The site in question mixes aromatic side chains with acidic and basic ones, so a binder has to cover greasy surface without stranding a charge beside it. The target is a bacterial polymerase nucleotidyl transferase domain-containing protein, and the binder is an 82-residue helical minibinder. Every structure and binding effect here is computed, and none is measured.

Target sequence: MDKKEILEAISRQKLYLHEKYHVKNIGVFGSVARDEQTENSDVDVLVEFESPIGFFEFVRMEDFLSGILRKKVDLVSRKALKSAMKDDVLKETIYV

Starting binder: SRRAVRRLIRKALKQVRRARDGEPSAFPDPKEVVREIIEAALELLGDDPEKVEELREIMDAVEDADVDELLDMLRRLLEIVR

Predicted structure:
């Protein structure tokens, strides 16, 4: 999957993610966003929630996205970003 | 099941290590992650009073734990749920 296909696949799930997992915003960052991915690259996904979810639901969401993209997804909550890296991640994130 | 809980513990280890190392992580509150895992382990192992005692001791310590202590707790939990 290339960057466009990854973004489109996530975009198709946006209503489901909002309703099931309280997702407010979701995007791709890291090597995929920079067009530096290889065949074996993980997909870094940034998510912002409208309300808290539990760790088990977070893991289920990560697994769901991995299944859809047929790649390992590293799901990162915006709230968990440390101040030092926050600007760099937000600057490169491509939201769907 | 034991396998499902152990998988969650391994995922939690990865996330807490990333948070410790200043890398992007999945979850803002590692104490809640550890609490959720202890609750699952208590449900799984409720018939073993020695393991229940150990799980409750870990739970009591979570509130005041730093990140290295949380990592040690997760490693202990992985052994308890073996």
């Amino acid at each position: 999957m290339d960057k466009k296909e990854i973004l489109e696949a996530i975009s198709r799930q946006k209503l489901y993610l909002h309703e099931k997992y309280h997702v407010k915003n979701i995007g791709v960052f890291g090597s995929v966003a920079r067009d530096e991915q290889t065949e074996n690259s993980d997909v870094d996904v940034l998510v912002e929630f409208e309300s808290p979810i539990g760790f088990f639901e977070f893991v289920r969401m990560e697994d769901f996205l991995s299944g859809i993209l047929r790649k390992k997804v590293d799901l990162v909550s915006r709230k968990a970003l440390k101040s030092a890296m926050k600007d760099d991640v937000l600057k490169e994130t491509i939201y769907v | 099941s034991r396998r499902a809980v152990r998988r969650l513990i391994r995922k939690a280890l990865k996330q807490v290590r990333r948070a410790r190392d200043g890398e992007p992580s999945a979850f803002p509150d590692p104490k809640e992650v550890v609490r959720e895992i202890i609750e699952a382990a208590l449900e799984l192992l409720g018939d073993d009073p020695e393991k229940v005692e150990e799980l409750r001791e870990i739970m009591d310590a979570v509130e005041d734990a730093d990140v290295d202590e949380l990592l040690d707790m997760l490693r202990r939990l992985l052994e308890i749920v073996r």

In the starting model, the binder's first two helices and the loop between them lie around target F55, F56, F58 and V59. Each mutant carries replacements in the binder and is compared with the parent, meaning the best design so far.

Q: Is E36N/I37F predicted to be deleterious to binding of the target?

A: Yes, severely. In the parent, E36 of helix 2 lies against target G54, F55 and F56 and hydrogen-bonds to the F55 backbone, while I37 only grazes F55. The mutant cannot be placed reliably on the target. Asparagine may be too short for that bond, or phenylalanine too bulky for its spot.

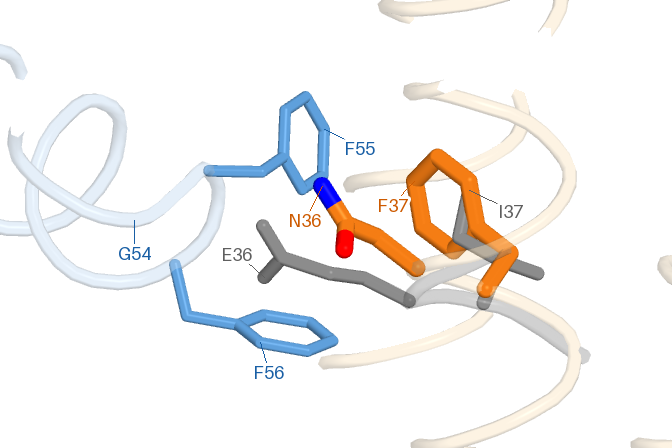
E36N/I37F near target G54, F55 and F56, with old side chains gray, new ones orange and target residues blue. In every panel, a dashed line is a polar contact in that particular model; the text counts only contacts that most of the models share.

Q: What is the call on S25R/G46R: keep, cut or indifferent?

A: Keep; predicted binding improves. Loop residue S25 only brushes the target, whereas arginine reaches target D44 and D74 to form salt bridges and rests against V76. R46 makes no lasting contact, so R25 is the likelier contributor, though it is not tested alone. The mutant becomes the parent.

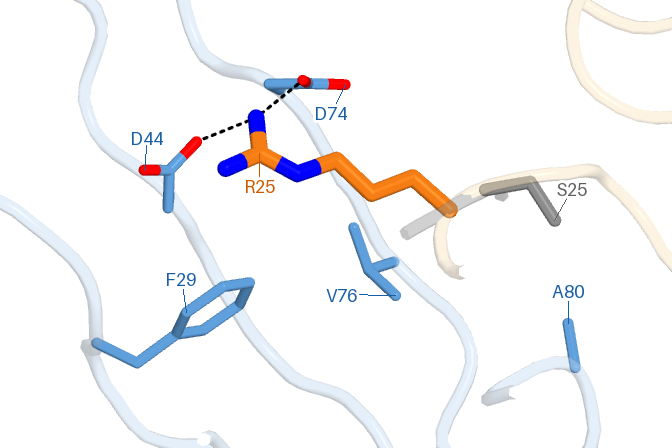
S25R with target F29, D44, D74, V76 and A80.

Q: Is R7Y/L8M expected to be a poorer binder than the parent?

A: No, it is predicted to be a far better one. In helix 1, R7's salt bridge to target D63 gives way to a tyrosine that both hydrogen-bonds to D63 and leans on it. M8 covers target F56 and V59, as leucine did. Binder A26 and I37 settle against target F58 and F56, respectively. Closer packing may outweigh the salt bridges lost, which include those of R25. Both replacements are carried forward.

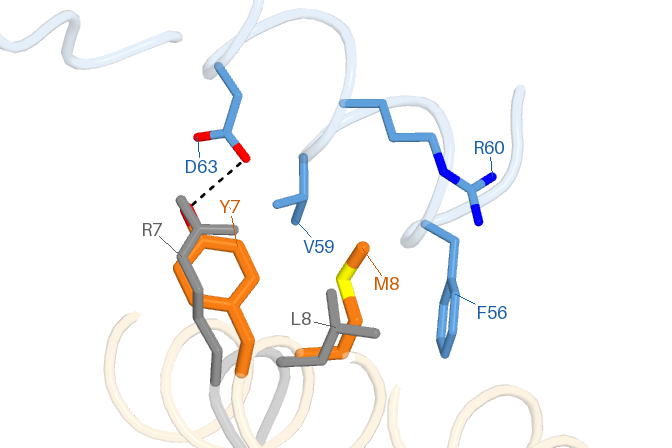
R7Y/L8M with target F56, V59, R60 and D63.

Q: Is F27G/E54R deleterious to modelled binding?

A: Yes. The ring of loop residue F27 nestles against target I53, G54, F55 and F58; glycine, with no side chain, merely skims target A80. Binder position 54, in helix 3, stays off the interface. Binder P24 gains a backbone hydrogen bond to target K82, which apparently cannot make up for the uncovered hydrophobic surface.

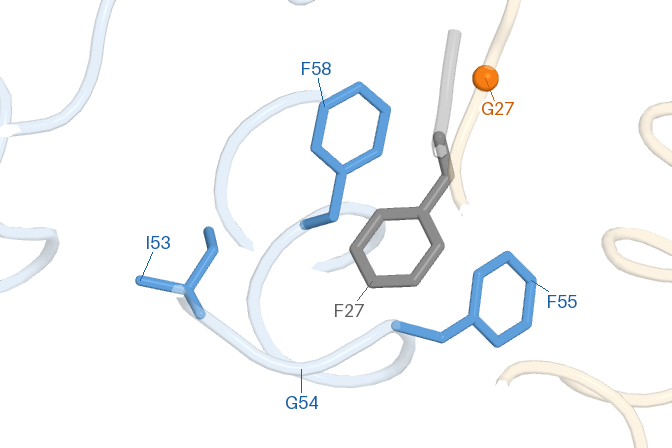
F27G with target I53, G54, F55 and F58.

Q: Keep, cut or indifferent on V5M/M8L?

A: Cut; computed binding worsens. Binder position 5 does not engage the target with either side chain, and L8 meets target F56 and V59 just as M8 does. Unbranched methionine might fit there more comfortably, but the contacts do not explain the drop.

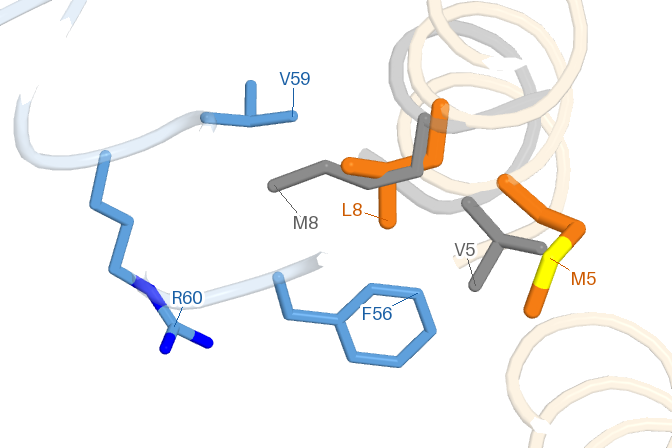
V5M/M8L with target F56, V59 and R60.

Q: Does A26V/E36R make a poorer binder than the parent?

A: Yes, a far poorer one in the prediction. A26 touches target F58 and forms a backbone hydrogen bond with S77; valine loses both. E36 hydrogen-bonds to the backbone of target F55 and F56, whereas arginine only lies against F56. Backbone NH groups at the start of a helix suit a carboxylate, and arginine cannot accept their hydrogen bonds. Either change could account for the loss.

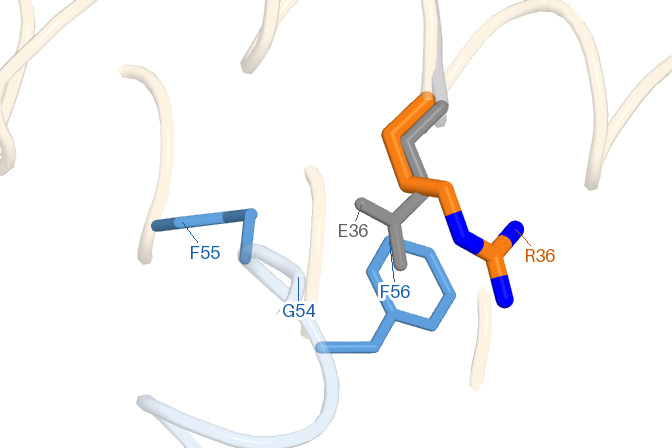
E36R with target G54, F55 and F56.

Q: Is Y7R/R18N/R25Y expected to harm binding?

A: Yes, it is predicted to be deleterious. R7 trades tyrosine's hydrogen bond and packing for a salt bridge to target D63. N18 gives up arginine's salt bridge to target D74, and Y25 gains contact with target A80 and K82. The result fits a preference for tyrosine at position 7, but the other replacements cloud it.

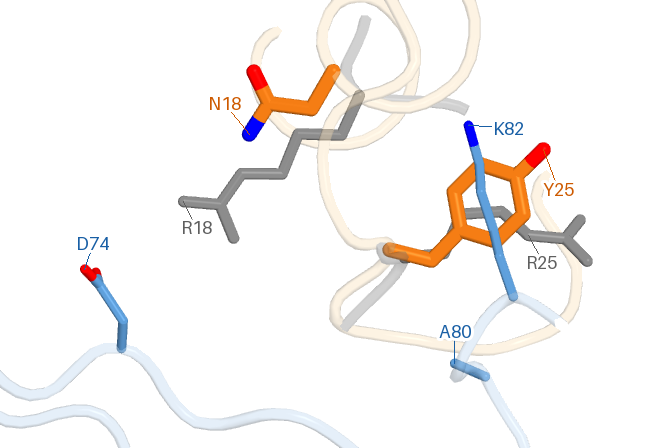
R18N and R25Y with target D74, A80 and K82.

Q: What is the call on M8L/L42M?

A: Cut; predicted binding falls. L8 still covers target F56 and V59, and binder position 42 stays clear of the target. Binder I37, however, loses touch with target F56, which suggests a small change in how the helices sit around that ring.

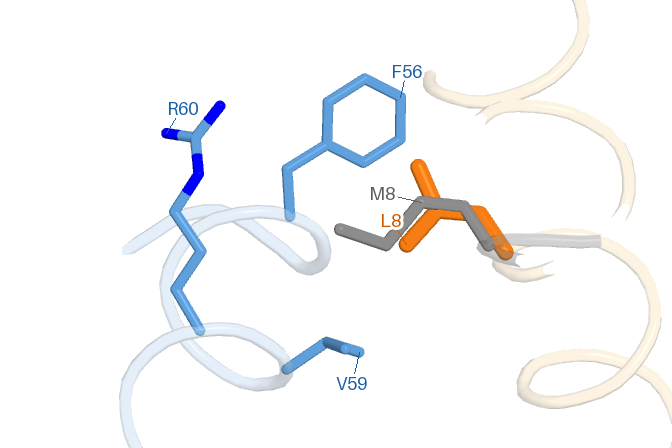
M8L with target F56, V59 and R60.

Q: Is Y7M/F27A a poorer binder than the parent?

A: Yes, it is modelled as much poorer. M7 loses tyrosine's hold on target D63, and alanine is too small to replace F27 against target I53, G54, F55 and F58. Binder K11 switches from target E62 to D63, and R25 regains its salt bridges. Those charge pairs seem a poor substitute for the aromatic rings.

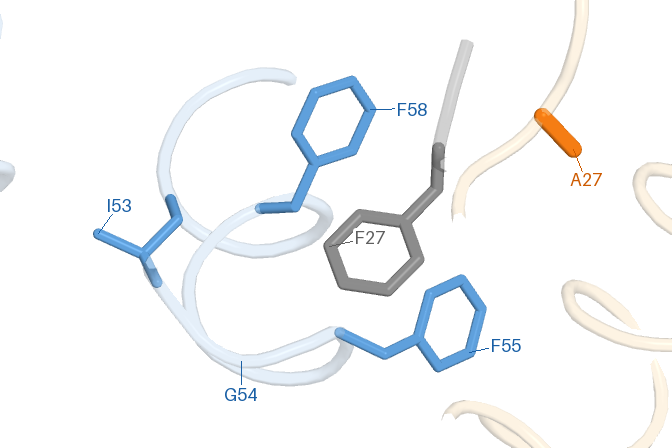
F27A with target I53, G54, F55 and F58.

Q: Is K11D/E36D deleterious in the model?

A: Yes, greatly, and no trustworthy binding pose emerges. In the parent, K11 lays its long chain across target F55 and V59 and pairs its charge with E62. Aspartate would put a short, negative side chain beside that acid. D36 keeps glutamate's charge but may fall short of the target backbone. Their effects cannot be separated.

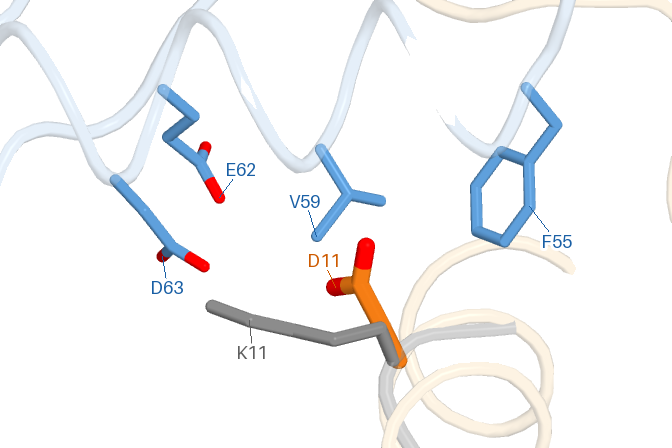
K11D, with the mutant laid onto the parent's pose, beside target F55, V59, E62 and D63.

Q: Keep, cut or indifferent on A4E/Q15E/E57R?

A: Keep; computed binding improves. A4 does not reach the target, but glutamate forms a salt bridge with target R60, and binder Y7 now also touches target V59. E15 loses glutamine's contact with target F55, binder R18 parts from target D74, and binder position 57 remains off the interface. The new charge pair is a plausible source of the gain. All three replacements enter the parent.

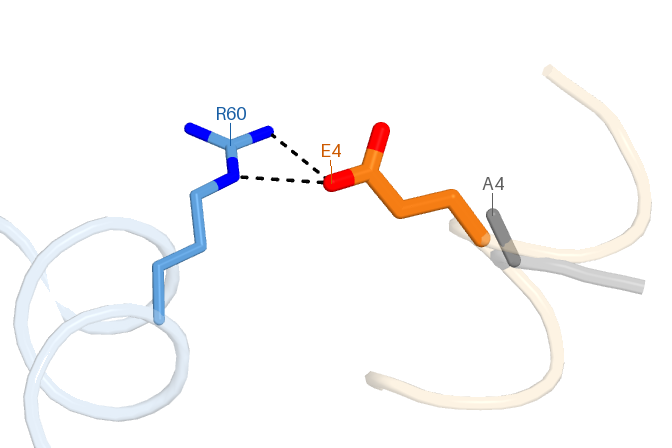
A4E with target R60.

Q: Is F27G/R76E expected to bind more poorly than the parent?

A: Yes, far more poorly by prediction. Removing the ring again costs the contacts with target G54, F55 and F58, and binder A26 slips from target F58 and S77 toward A80. F27 thus appears to position its loop as well. Binder position 76, in helix 4, makes no target contact, though its charge reversal may matter indirectly.

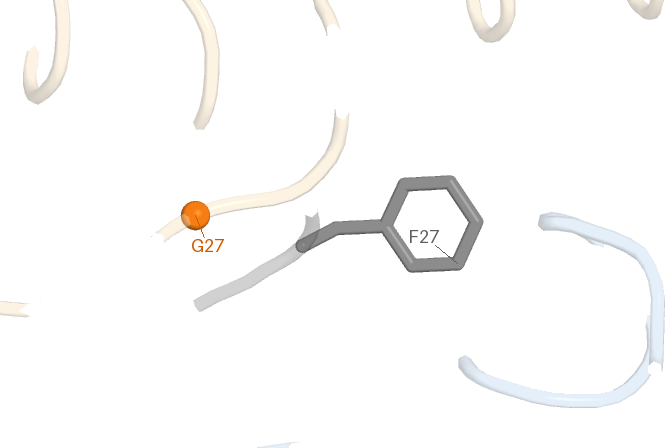
F27G, with the parent laid onto the mutant's pose and no target residue near enough to draw.

Q: Is A12V/E36A/I37V predicted to be deleterious?

A: Yes. V12 keeps alanine's contact with target F55, and V37 keeps isoleucine's with target F56. A36, though, hardly reaches those rings and cannot make glutamate's hydrogen bonds to their backbone. That is the most evident loss, although binder A26 also lets go of the target S77 backbone.

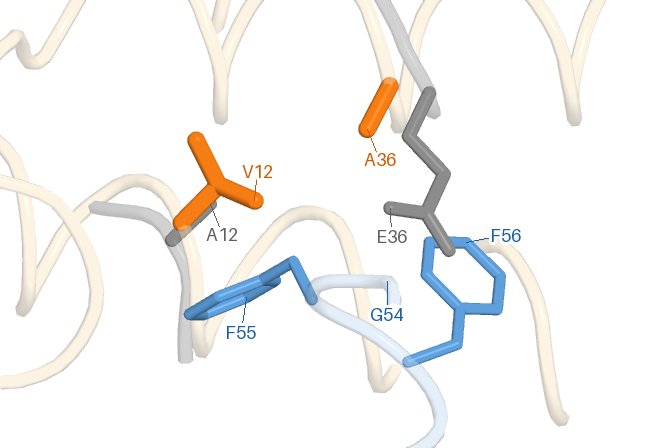
A12V and E36A with target G54, F55 and F56.

Q: What is the call on M8L/A40G?

A: Indifferent; predicted binding is about flat, and the parent stays. L8 keeps methionine's contacts with target F56 and V59, while G40 largely gives up alanine's contact with F56. Binder Y7 leaves target V59, but binder E15 finds target F55 and the loop shifts its contacts, so gains may offset losses. Leucine at position 8 is tolerated in this pairing.

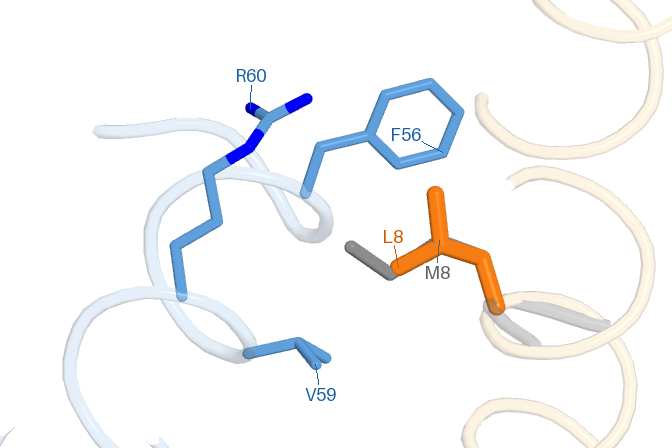
M8L with target F56, V59 and R60.

Q: Is M8L/P49E a poorer binder than the parent?

A: Yes, the model makes it poorer. L8 again meets target F56 and V59, and neither proline nor glutamate at position 49, in helix 3, engages the target. Binder Y7 comes off target V59, but it does so in the neutral M8L/A40G too, so the contacts leave this result unexplained.

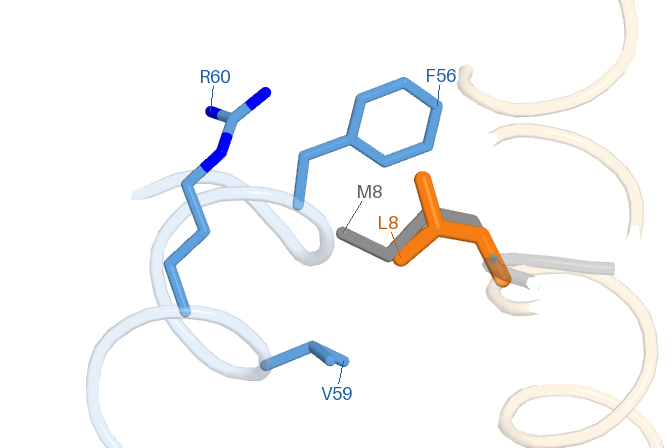
M8L beside target F56, V59 and R60.

Q: Is F27G/E50S deleterious to predicted binding?

A: Yes. Glycine again vacates target G54, F55 and F58, and binder A26 moves from target F58 to A80 and L81. Binder position 50 is away from the interface. F27G has now fared badly with three different partners, none of which contacts the target, which points to the missing ring as the cause.

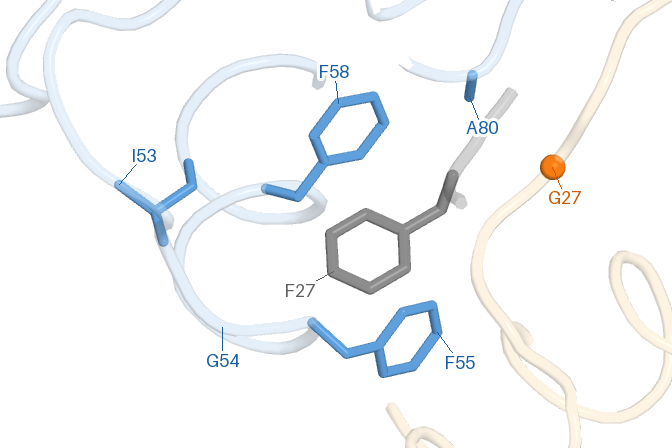
F27G with target I53, G54, F55, F58 and A80.

Q: Keep, cut or indifferent on M8L/P28L?

A: Cut; computed binding worsens sharply. P28 rests on target K79 and A80, whereas leucine meets target F55 instead, which L8 now touches along with F56 and V59. Binder A26 loses target F58 and its backbone bond to S77, and binder K11 leaves target F55. Proline's rigidity probably holds the loop in shape; M8L costs less in its other pairings.

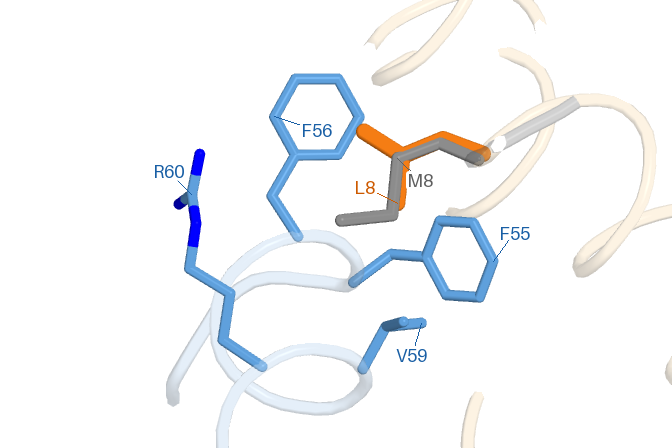
M8L with target F55, F56, V59 and R60.

The best design overall is the starting binder with A4E/R7Y/L8M/Q15E/S25R/G46R/E57R. It is predicted to bind far better than the start, with a confidently modelled interface.

Final binder: SRREVRYMIRKALKEVRRARDGEPRAFPDPKEVVREIIEAALELLRDDPEKVEELRRIMDAVEDADVDELLDMLRRLLEIVR

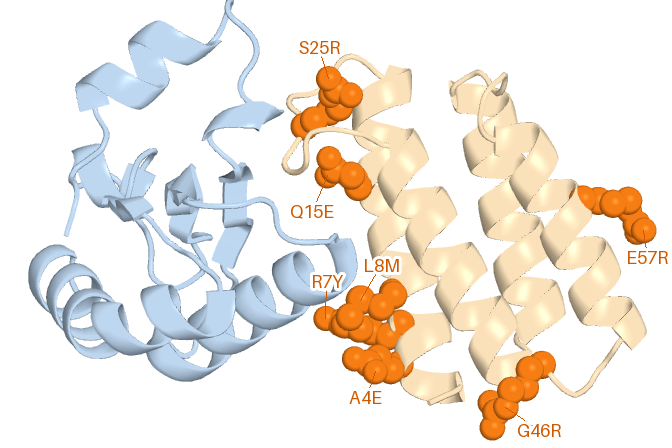
The final complex, with the target pale blue, the binder pale orange and side chains that differ from the start as orange spheres.

The predictions favor a binder that surrounds target F55, F56, F58 and V59 with close-fitting side chains. The best-supported need is a large hydrophobic residue at binder position 27, here phenylalanine, flanked by small A26 and rigid P28. They also favor glutamate at position 36, where it reaches the backbone of target F55 and F56. Every mutant that replaces it fares worse, although each carries other changes. Binder A12, V33, I37 and A40 complete the hydrophobic cover.

Along helix 1, the models favor tyrosine at position 7 against target D63, lysine at 11 spanning the hydrophobic patch to target E62, and an acid at 4 facing target R60. Methionine at 8 is a softer preference over leucine. Binder R25 arrives with a gain, but its salt bridges are absent from the final model, so they look dispensable.

The changes to avoid, on these predictions, are shrinking F27, disturbing its loop neighbors, shortening E36 or reversing its charge, and placing an acid at position 11. Extra salt bridges at the rim do not rescue a mutant that uncovers the aromatic center.